Biochemist: The target is an HTH OST-type domain-containing protein from Gammaproteobacteria.

Target sequence: MDKESEKEAPIQKDTKNIKSDTRLMNLLRQAVEAVEDDEGWAMLGPIGTHISNHASFDQRNYGFKKLSDLFQAIDLFEMKKTNGSVLWVRDKKKAKQIGKLK

Starting minibinder: SKKEEKERKEFEKELVKLLDKLSEKEKIEFIKIFIKKMPKKEAKEVRKFLRKLEEEGDYETKFNAGYYYMMKFMEAGKKALKEMEKILKARQ

Folding the sequences together gives this model.
């Protein structure tokens, strides 16, 4: 993996514009909601499957090489890693609701 | 059942152990082996999706999808794990 080329990736350049894209935000939130567990965590794999089945979408059109980079750039989502390499995404709105119930 | 949950957890431990040793190239190779072990009908749908992810160049999402499907189709995952271990051993 060439880590040097990632220095020039514009991860944060247009996150305000991305967040105001209502179609994109609806798509991402709906994908997470469709595959989330009872704690609100959704595996990145099924998220990708859901998006692929429901939209013509390519994260590269927004300047991101990977789907995870897109979710990391949007402050409405949080991510975690389990079992060494398995990525999960949770809508922060859902995390707040679960925290209140605990 | 309790027996099935134990088998799933044991397989997951073996899967994670193998994945920790694999390069990115080897992870892609492993997923290809897994798809060949899947029942033909289900493999068609998974292969179509994983091919789309490869065209996008998002190998990380491809890996995460592969992991999900290996846990879902555990018999095929076990066969792929055995074959990949054999390949790695032959490369030593």
């Amino acid at each position: 993996m060439d880590k040097e080329s990632e220095k020039e990736a514009p991860i944060q350049k247009d996150t305000k514009n991305i967040k105001s894209d209502t179609r994109l935000m609806n798509l991402l939130r709906q994908a997470v909601e469709a595959v989330e567990d009872d704690e609100g965590w959704a595996m990145l794999g099924p998220i990708g499957t859901h998006i692929s089945n429901h939209a013509s979408f390519d994260q590269r059109n927004y300047g991101f090489k990977k789907l995870s980079d897109l979710f990391q750039a949007i402050d409405l989502f949080e991510m975690k890693k389990t079992n060494g390499s398995v990525l999960w995404v949770r809508d922060k709105k859902k995390a707040k609701q679960i925290g209140k119930l605990k | 059942s309790k027996k099935e949950e134990k088998e799933r957890k044991e397989f997951e431990k073996e899967l994670v152990k193998l994945l920790d040793k694999l390069s990115e190239k080897e992870k892609i190779e492993f997923i290809k082996i897994f798809i060949k072990k899947m029942p033909k009908k289900e493999a068609k749908e998974v292969r179509k999706f994983l091919r789309k992810l490869e065209e996008e160049g998002d190998y990380e999402t491809k890996f995460n999808a592969g992991y999900y499907y290996m846990m879902k189709f555990m018999e095929a995952g076990k066969k792929a794990l055995k074959e990949m271990e054999k390949i790695l051993k032959a490369r030593q």

All structures and binding outcomes here are computed, and none has been checked by experiment.

What happens with Asp58Ser, Glu60Arg and Tyr67Phe in the binder?

Structural biologist: Binder Asp58 contacts target Lys66 and hydrogen-bonds to the Leu67 backbone, Glu60 forms a salt bridge with target Lys66, and Tyr67 hydrogen-bonds to target Asn83. Predicted binding is far weaker, so the starting design remains the parent. No reliable pose emerges. Losing acidic groups beside a lysine may hurt, though no swap is isolated.

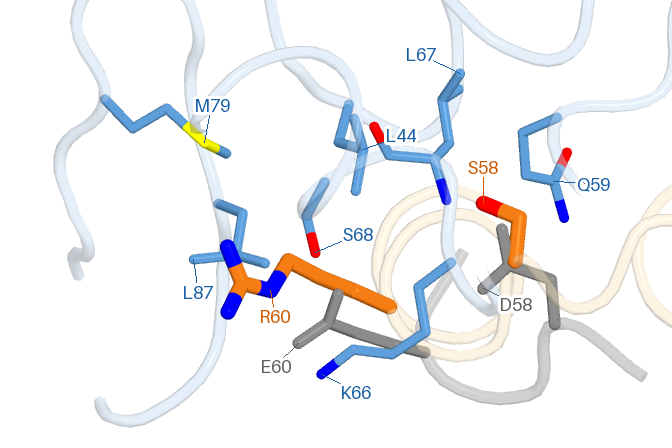
Glu60Arg and Asp58Ser on the parent's pose near target Lys66, Leu67 and Ser68, with old side chains gray, new ones orange and target residues blue. Dashes in these pictures mark polar contacts in a single prediction; only those that persist from model to model count as bonds in the text.

Biochemist: And the amides, Asp58Gln and Glu60Gln?

Structural biologist: Both acids lie against target Lys66, and Glu60 also hydrogen-bonds to target Ser68. The modelled interaction gets much weaker, with no dependable placement. Glutamine can still hydrogen-bond, so the missing charges or the extra length at 58 may be responsible.

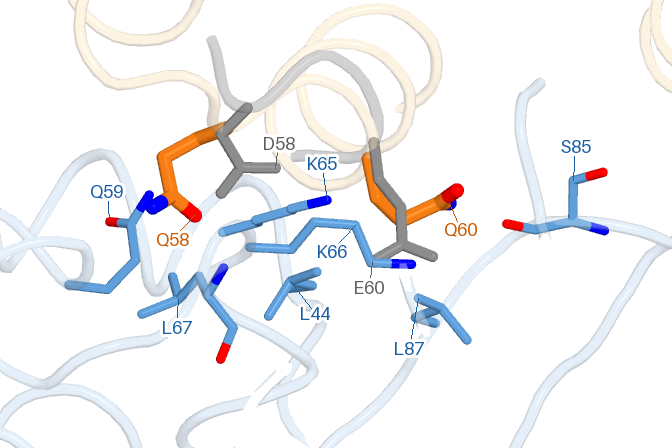
Glu60Gln and Asp58Gln, overlaid on the parent's pose beside target Lys66 and Leu67.

Biochemist: What about Glu55Lys, Asp58Ala and Ala65Gln?

Structural biologist: Glu55 and Ala65 only graze target Arg60 and Gly45, respectively, while Asp58 reaches from a binder loop to the target's Leu67 backbone. Predicted binding is greatly reduced, and the pose is uncertain. Alanine cannot keep that hydrogen bond, which is one possible cause.

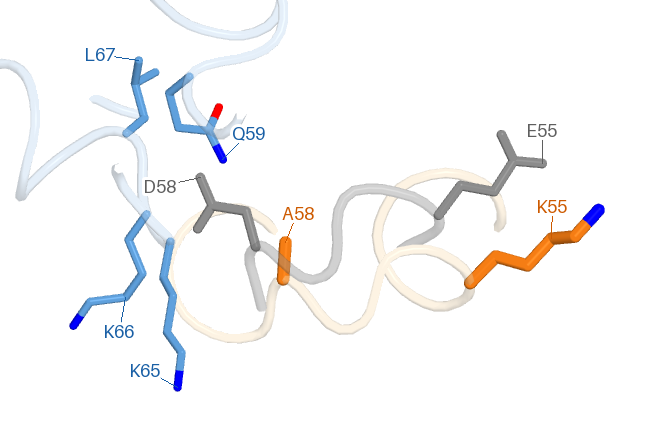
Asp58Ala and Glu55Lys near target Gln59, Lys66 and Leu67.

Biochemist: How do Phe49Thr, Glu56Asp and Glu60Tyr fare?

Structural biologist: Phe49 rests on target Gly48, Thr49 and Ser52, Glu56 sits near target Asp58 and Arg60, and Glu60 pairs with target Lys66. This variant has much weaker predicted binding and no trustworthy pose. It gives up a packed ring and a salt bridge while leaving an acid beside the target's aspartate, which could explain the loss.

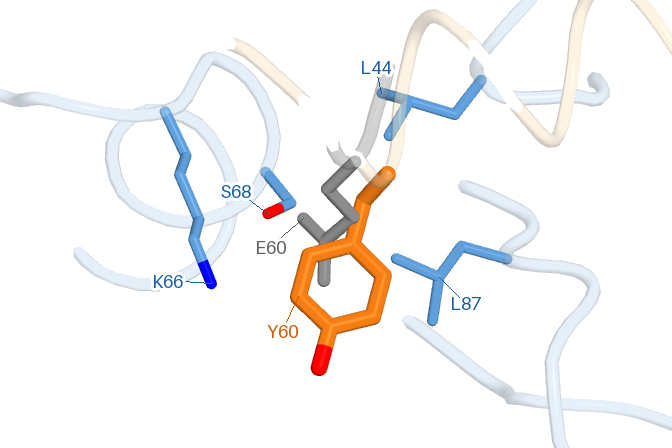
Glu60Tyr among target Leu44, Lys66, Ser68 and Leu87.

Biochemist: And Glu12Gln, Val16Asp and Asn64Gly?

Structural biologist: Glu12 and Val16, on binder helix 1, meet target Asn83. Asn64, on helix 4, touches target Leu44 and hydrogen-bonds to the Leu87 backbone. The modelled interaction gets far weaker, leaving the contacts unresolved. Glycine might loosen the helix as well as lose that bond, and a charge at 16 could also be costly.

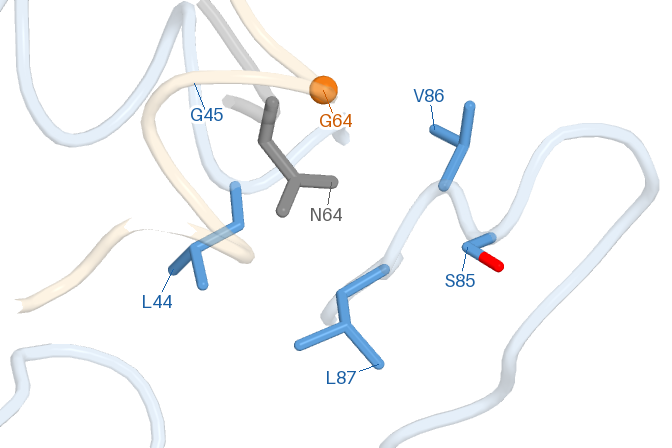
Asn64Gly beside target Leu44, Val86 and Leu87.

Biochemist: What comes of Glu60Gln, Asn64Phe and Tyr67Gln?

Structural biologist: These helix 4 residues line a target strand, with Glu60 and Asn64 at its Leu87 and Tyr67 at its Val86. Predicted binding is sharply reduced. The binder has no clear placement, perhaps because the swaps disturb both hydrogen bonding and fit along that strand.

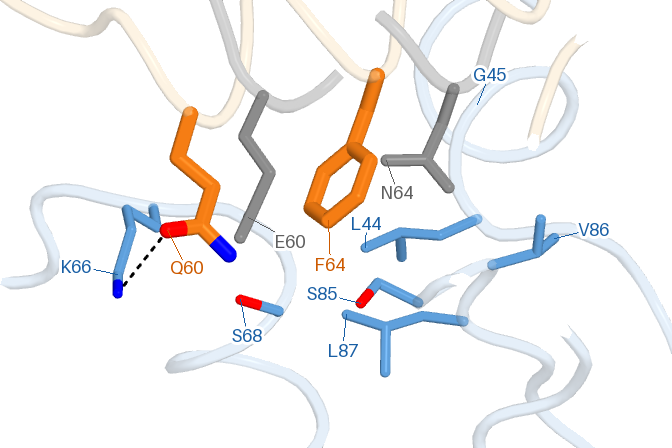
Glu60Gln and Asn64Phe near target Leu44, Lys66 and Leu87.

Biochemist: Suppose the swaps are Glu12Lys, Phe49Ile and Tyr68Leu?

Structural biologist: Glu12 hydrogen-bonds to target Asn83, Phe49 covers the target helix around Gly48, and Tyr68 leans on target Met43 and Pro46. Much weaker predicted binding follows, without a credible pose. Branched side chains may replace flat rings poorly, although the charge reversal clouds that reading.

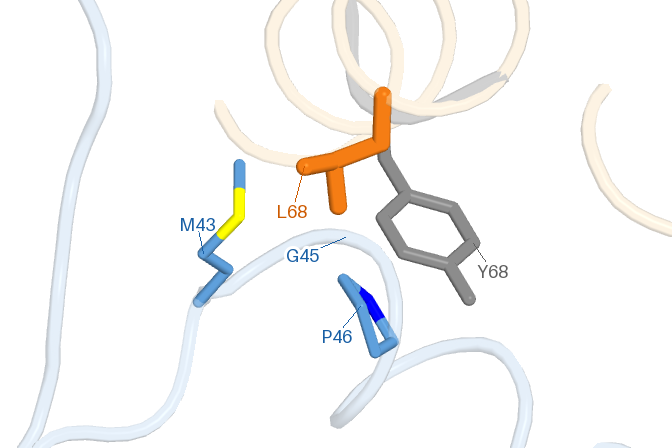
Tyr68Leu, placed on the parent's pose by target Met43, Gly45 and Pro46.

Biochemist: What does Tyr69Leu do alone?

Structural biologist: Tyr69, on helix 4, just brushes target Thr49. Predicted binding is improved, and this variant becomes the parent. Leucine makes no lasting contact with the target, so the contacts do not explain the gain.

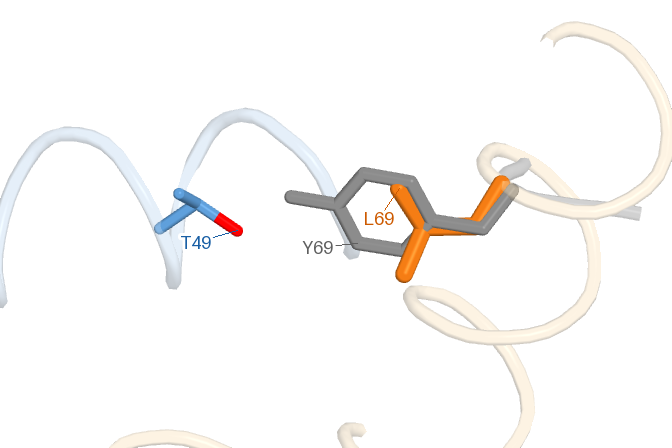
Tyr69Leu near target Thr49.

Biochemist: And Ala65Gln by itself?

Structural biologist: Ala65 scarcely reaches target Gly45. The modelled interaction gets stronger, and the swap is kept alongside Leu69. Gln65 now packs against Gly45 and hydrogen-bonds to target Thr49, apparently spanning a gap that alanine leaves open. That suggests its earlier companions, Glu55Lys or Asp58Ala, account for that variant's loss.

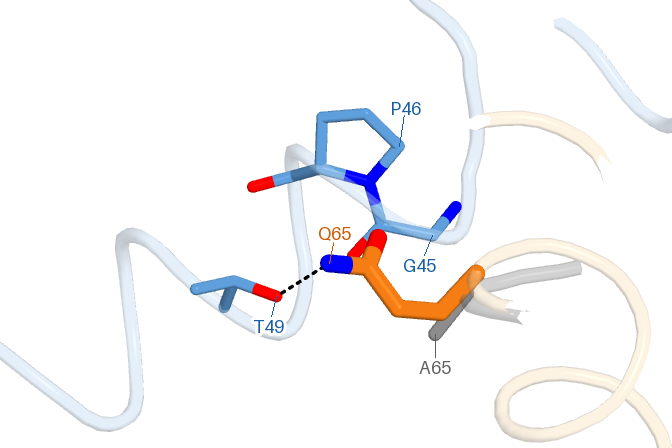
Ala65Gln beside target Gly45, Pro46 and Thr49.

Biochemist: What about Tyr68Glu?

Structural biologist: The binder's Tyr68 ring lies on target Met43 and Pro46. Predicted binding is far weaker than the parent's. The binder adopts a different pose, in which Glu68 only skims target Thr49 and Ser52. Methionine and proline offer a nonpolar surface that probably suits a ring much better than a carboxylate.

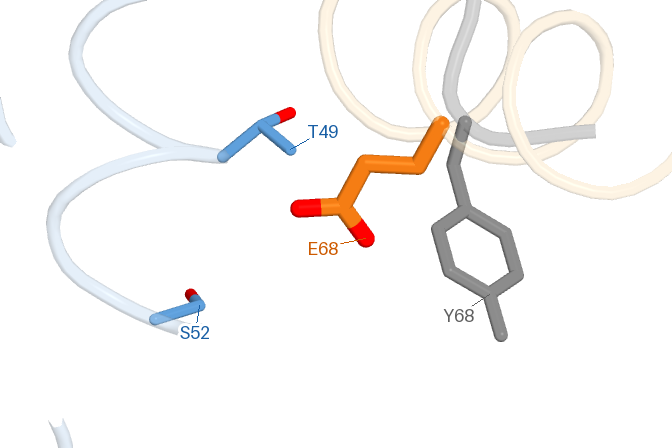
Tyr68Glu near target Thr49 and Ser52, with the parent overlaid on the new pose.

Biochemist: How about Glu56Arg with Phe63Tyr?

Structural biologist: Glu56, on helix 3, touches target Arg60 but sits near the like-charged target Asp58. Phe63 has no persistent contact in this parent. Predicted binding is stronger, and both swaps carry forward.

Arg56 forms a salt bridge with target Asp58 and hydrogen-bonds to the Phe57 backbone. Tyr63 lies against target Gly84 and Ser85, hydrogen-bonding to the Gly84 backbone. The binder's own Asp58 also gains a hydrogen bond to target Gln59. Turning repulsion into attraction and adding a hydroxyl may both help, but their shares cannot be separated.

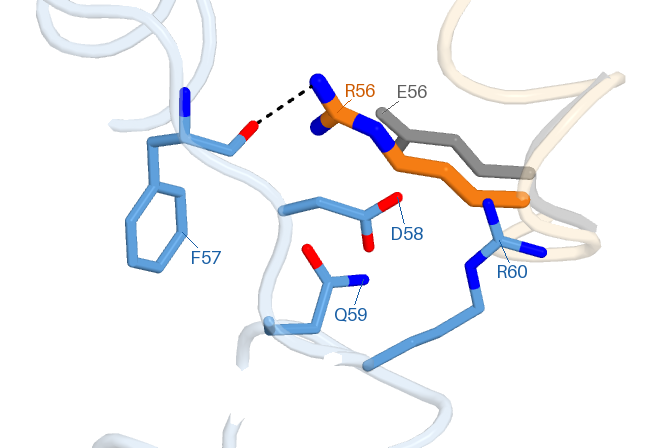
Glu56Arg beside target Phe57, Asp58 and Arg60.

Biochemist: What follows from Tyr63Asn and Tyr68Ile?

Structural biologist: Tyr63 meets target Gly84 and Ser85, and Tyr68 covers target Met43 and Pro46. The modelled interaction gets much weaker, and no convincing pose remains. Asparagine may be too short to reach, and another loss on replacing Tyr68 fits a preference for a ring there.

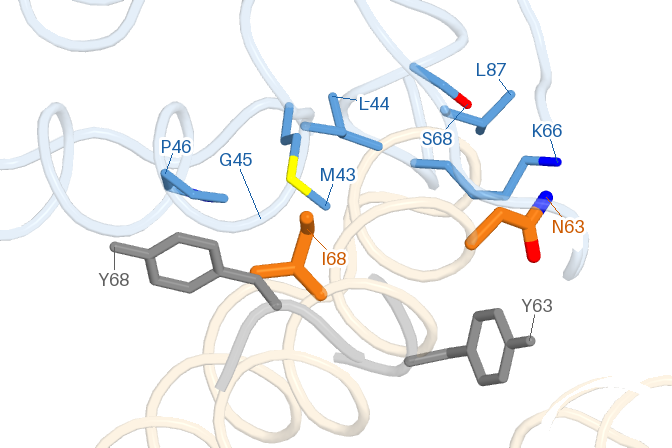
Tyr68Ile and Tyr63Asn on the parent's pose, near target Met43, Pro46 and Leu87.

Biochemist: And Phe49His, Arg56Glu and Gln65Tyr?

Structural biologist: Phe49 and Gln65 contact the target helix around Thr49, while Arg56 pairs with target Asp58. Predicted binding is greatly reduced. His49 trades the old packing for a hydrogen bond to target Asn53, Glu56 faces the target's aspartate again, and Tyr65 touches target Gly45 and Thr49 without hydrogen-bonding. Binder Asp58 also loses its bond to target Gln59. New contacts from binder Lys52 and Glu55, to target Ser52 and Arg60 respectively, seem unable to compensate.

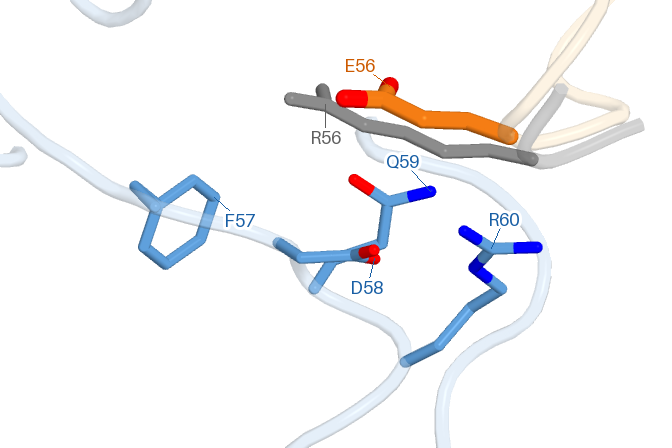
Arg56Glu beside target Phe57, Asp58 and Arg60.

Biochemist: What happens with just Glu60Thr?

Structural biologist: Glu60 makes the salt bridge to target Lys66, hydrogen-bonds to Ser68 and rests against Leu87. The variant's predicted binding is far weaker, with no settled pose. Threonine is short and neutral, so it presumably cannot supply contacts this parent relies on.

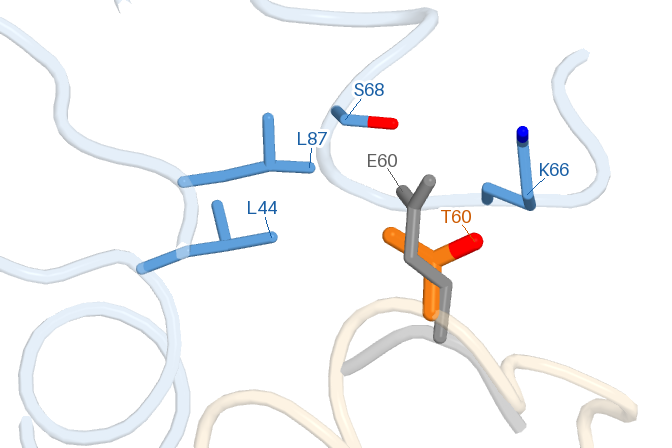
Glu60Thr, superimposed on the parent's pose among target Lys66, Ser68 and Leu87.

Biochemist: And Glu60Thr together with Val16Thr and Leu50Phe?

Structural biologist: Glu60 has those same partners, Val16 touches target Asn83 and Gly84, and Leu50 has no consistent target contact. Here the modelled interaction gets stronger, and all three swaps enter the parent.

Thr16 keeps valine's contacts, Phe50 still has no regular target partner, and Thr60 only grazes its target neighbours. Binder Asp20 gains a hydrogen bond to the target's Gly84 backbone, while Tyr63 stops packing there and Arg56 approaches the like-charged target Arg60. These contacts do not readily explain the reversal. The swaps at 16 and 50, singly or together, may shift the binder enough to make Glu60 dispensable.

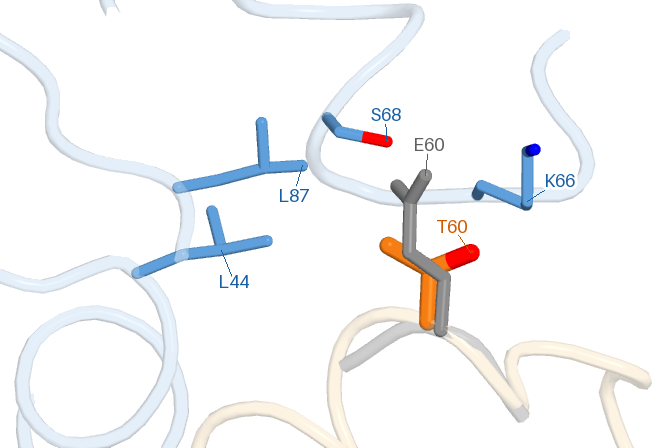
Glu60Thr among target Leu44, Lys66, Ser68 and Leu87.

Biochemist: How do Arg56Lys, Gly57Ala and Tyr67His fare?

Structural biologist: Arg56 engages target Phe57 and Asp58, Gly57 in the loop lightly touches target Lys65 and Lys66, and Tyr67 lies on target Met43 and Val86. Predicted binding is much reduced, and the placement is unreliable. Lysine keeps the charge, so the cause may be the loss of arginine's hydrogen-bonding geometry, glycine's flexibility or tyrosine's larger ring.

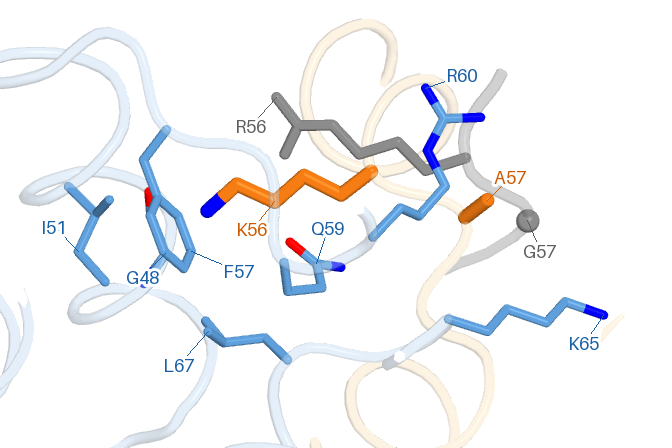
Arg56Lys and Gly57Ala on the parent's pose, near target Phe57, Arg60 and Lys65.

Biochemist: What about Asn64Leu?

Structural biologist: Asn64 sits against target Leu44 and hydrogen-bonds to the Leu87 backbone. The modelled interaction gets far weaker, with no well-defined pose. Leucine is similar in size but lacks the amide, which points to that hydrogen bond as important.

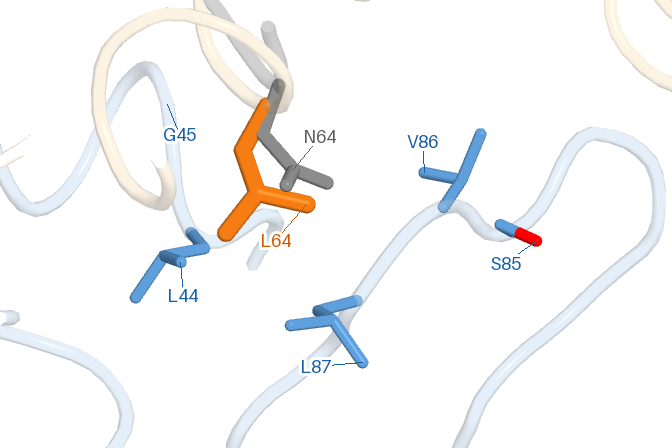
Asn64Leu, overlaid on the parent's pose beside target Leu44 and Leu87.

Biochemist: And Gly57Trp, Asp58Gln and Thr60Tyr?

Structural biologist: Gly57 and Thr60 both brush target Lys66, while binder Asp58 hydrogen-bonds to target Gln59 and the Leu67 backbone. Predicted binding is much weaker, so the parent stays. The new contacts are uncertain, but larger side chains could crowd the loop and break those bonds.

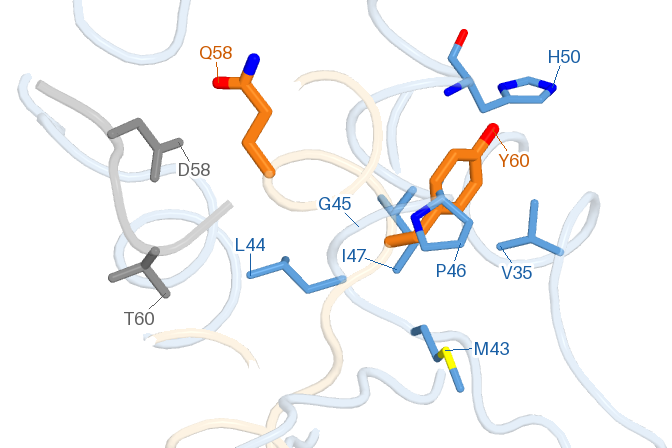
Asp58Gln and Thr60Tyr on the parent's pose, with target Met43, Leu44 and Pro46.

Biochemist: Which design comes out best overall?

Structural biologist: The one carrying Val16Thr, Leu50Phe, Glu56Arg, Glu60Thr, Phe63Tyr, Ala65Gln and Tyr69Leu. Its predicted binding is far stronger than the starting design's, and its interface is modelled with confidence.

Final sequence: SKKEEKERKEFEKELTKLLDKLSEKEKIEFIKIFIKKMPKKEAKEVRKFFRKLEERGDYTTKYNQGYYLMMKFMEAGKKALKEMEKILKARQ

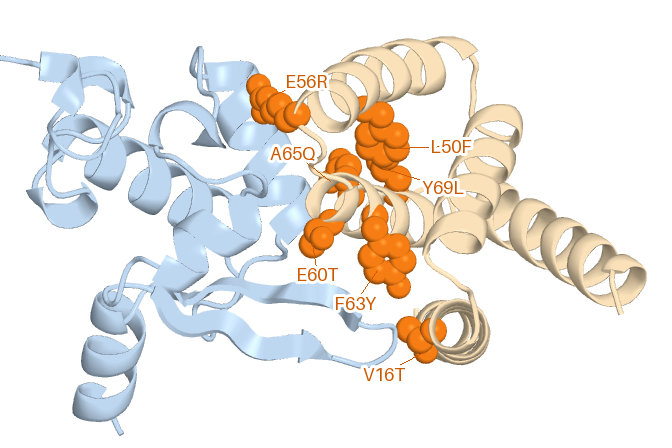
The final complex, with the target pale blue, the binder pale orange and side chains that differ from the start as orange spheres.

Biochemist: What does this target want from a binder?

Structural biologist: The predictions favor aromatic packing combined with well-placed hydrogen bonds. Binder Tyr68 covers target Met43 and Pro46, Asn64 offers an amide to the target's Leu87 backbone, and Gln65 reaches target Thr49. Each is supported by a single swap.

Combined swaps suggest keeping the rings of binder Phe49 and Tyr67, an arginine at 56 facing target Asp58, and a short acid at binder position 58 by the target's Leu67 backbone. Binder Thr16, Asp20 and Tyr63 complete the interface around target Gly84.

The predictions disfavor an acid at binder position 68, leucine at 64, and probably an acid at 56 or bulk in the loop. Position 60 depends on context: replacing its glutamate is favored only as threonine accompanied by Thr16 and Phe50.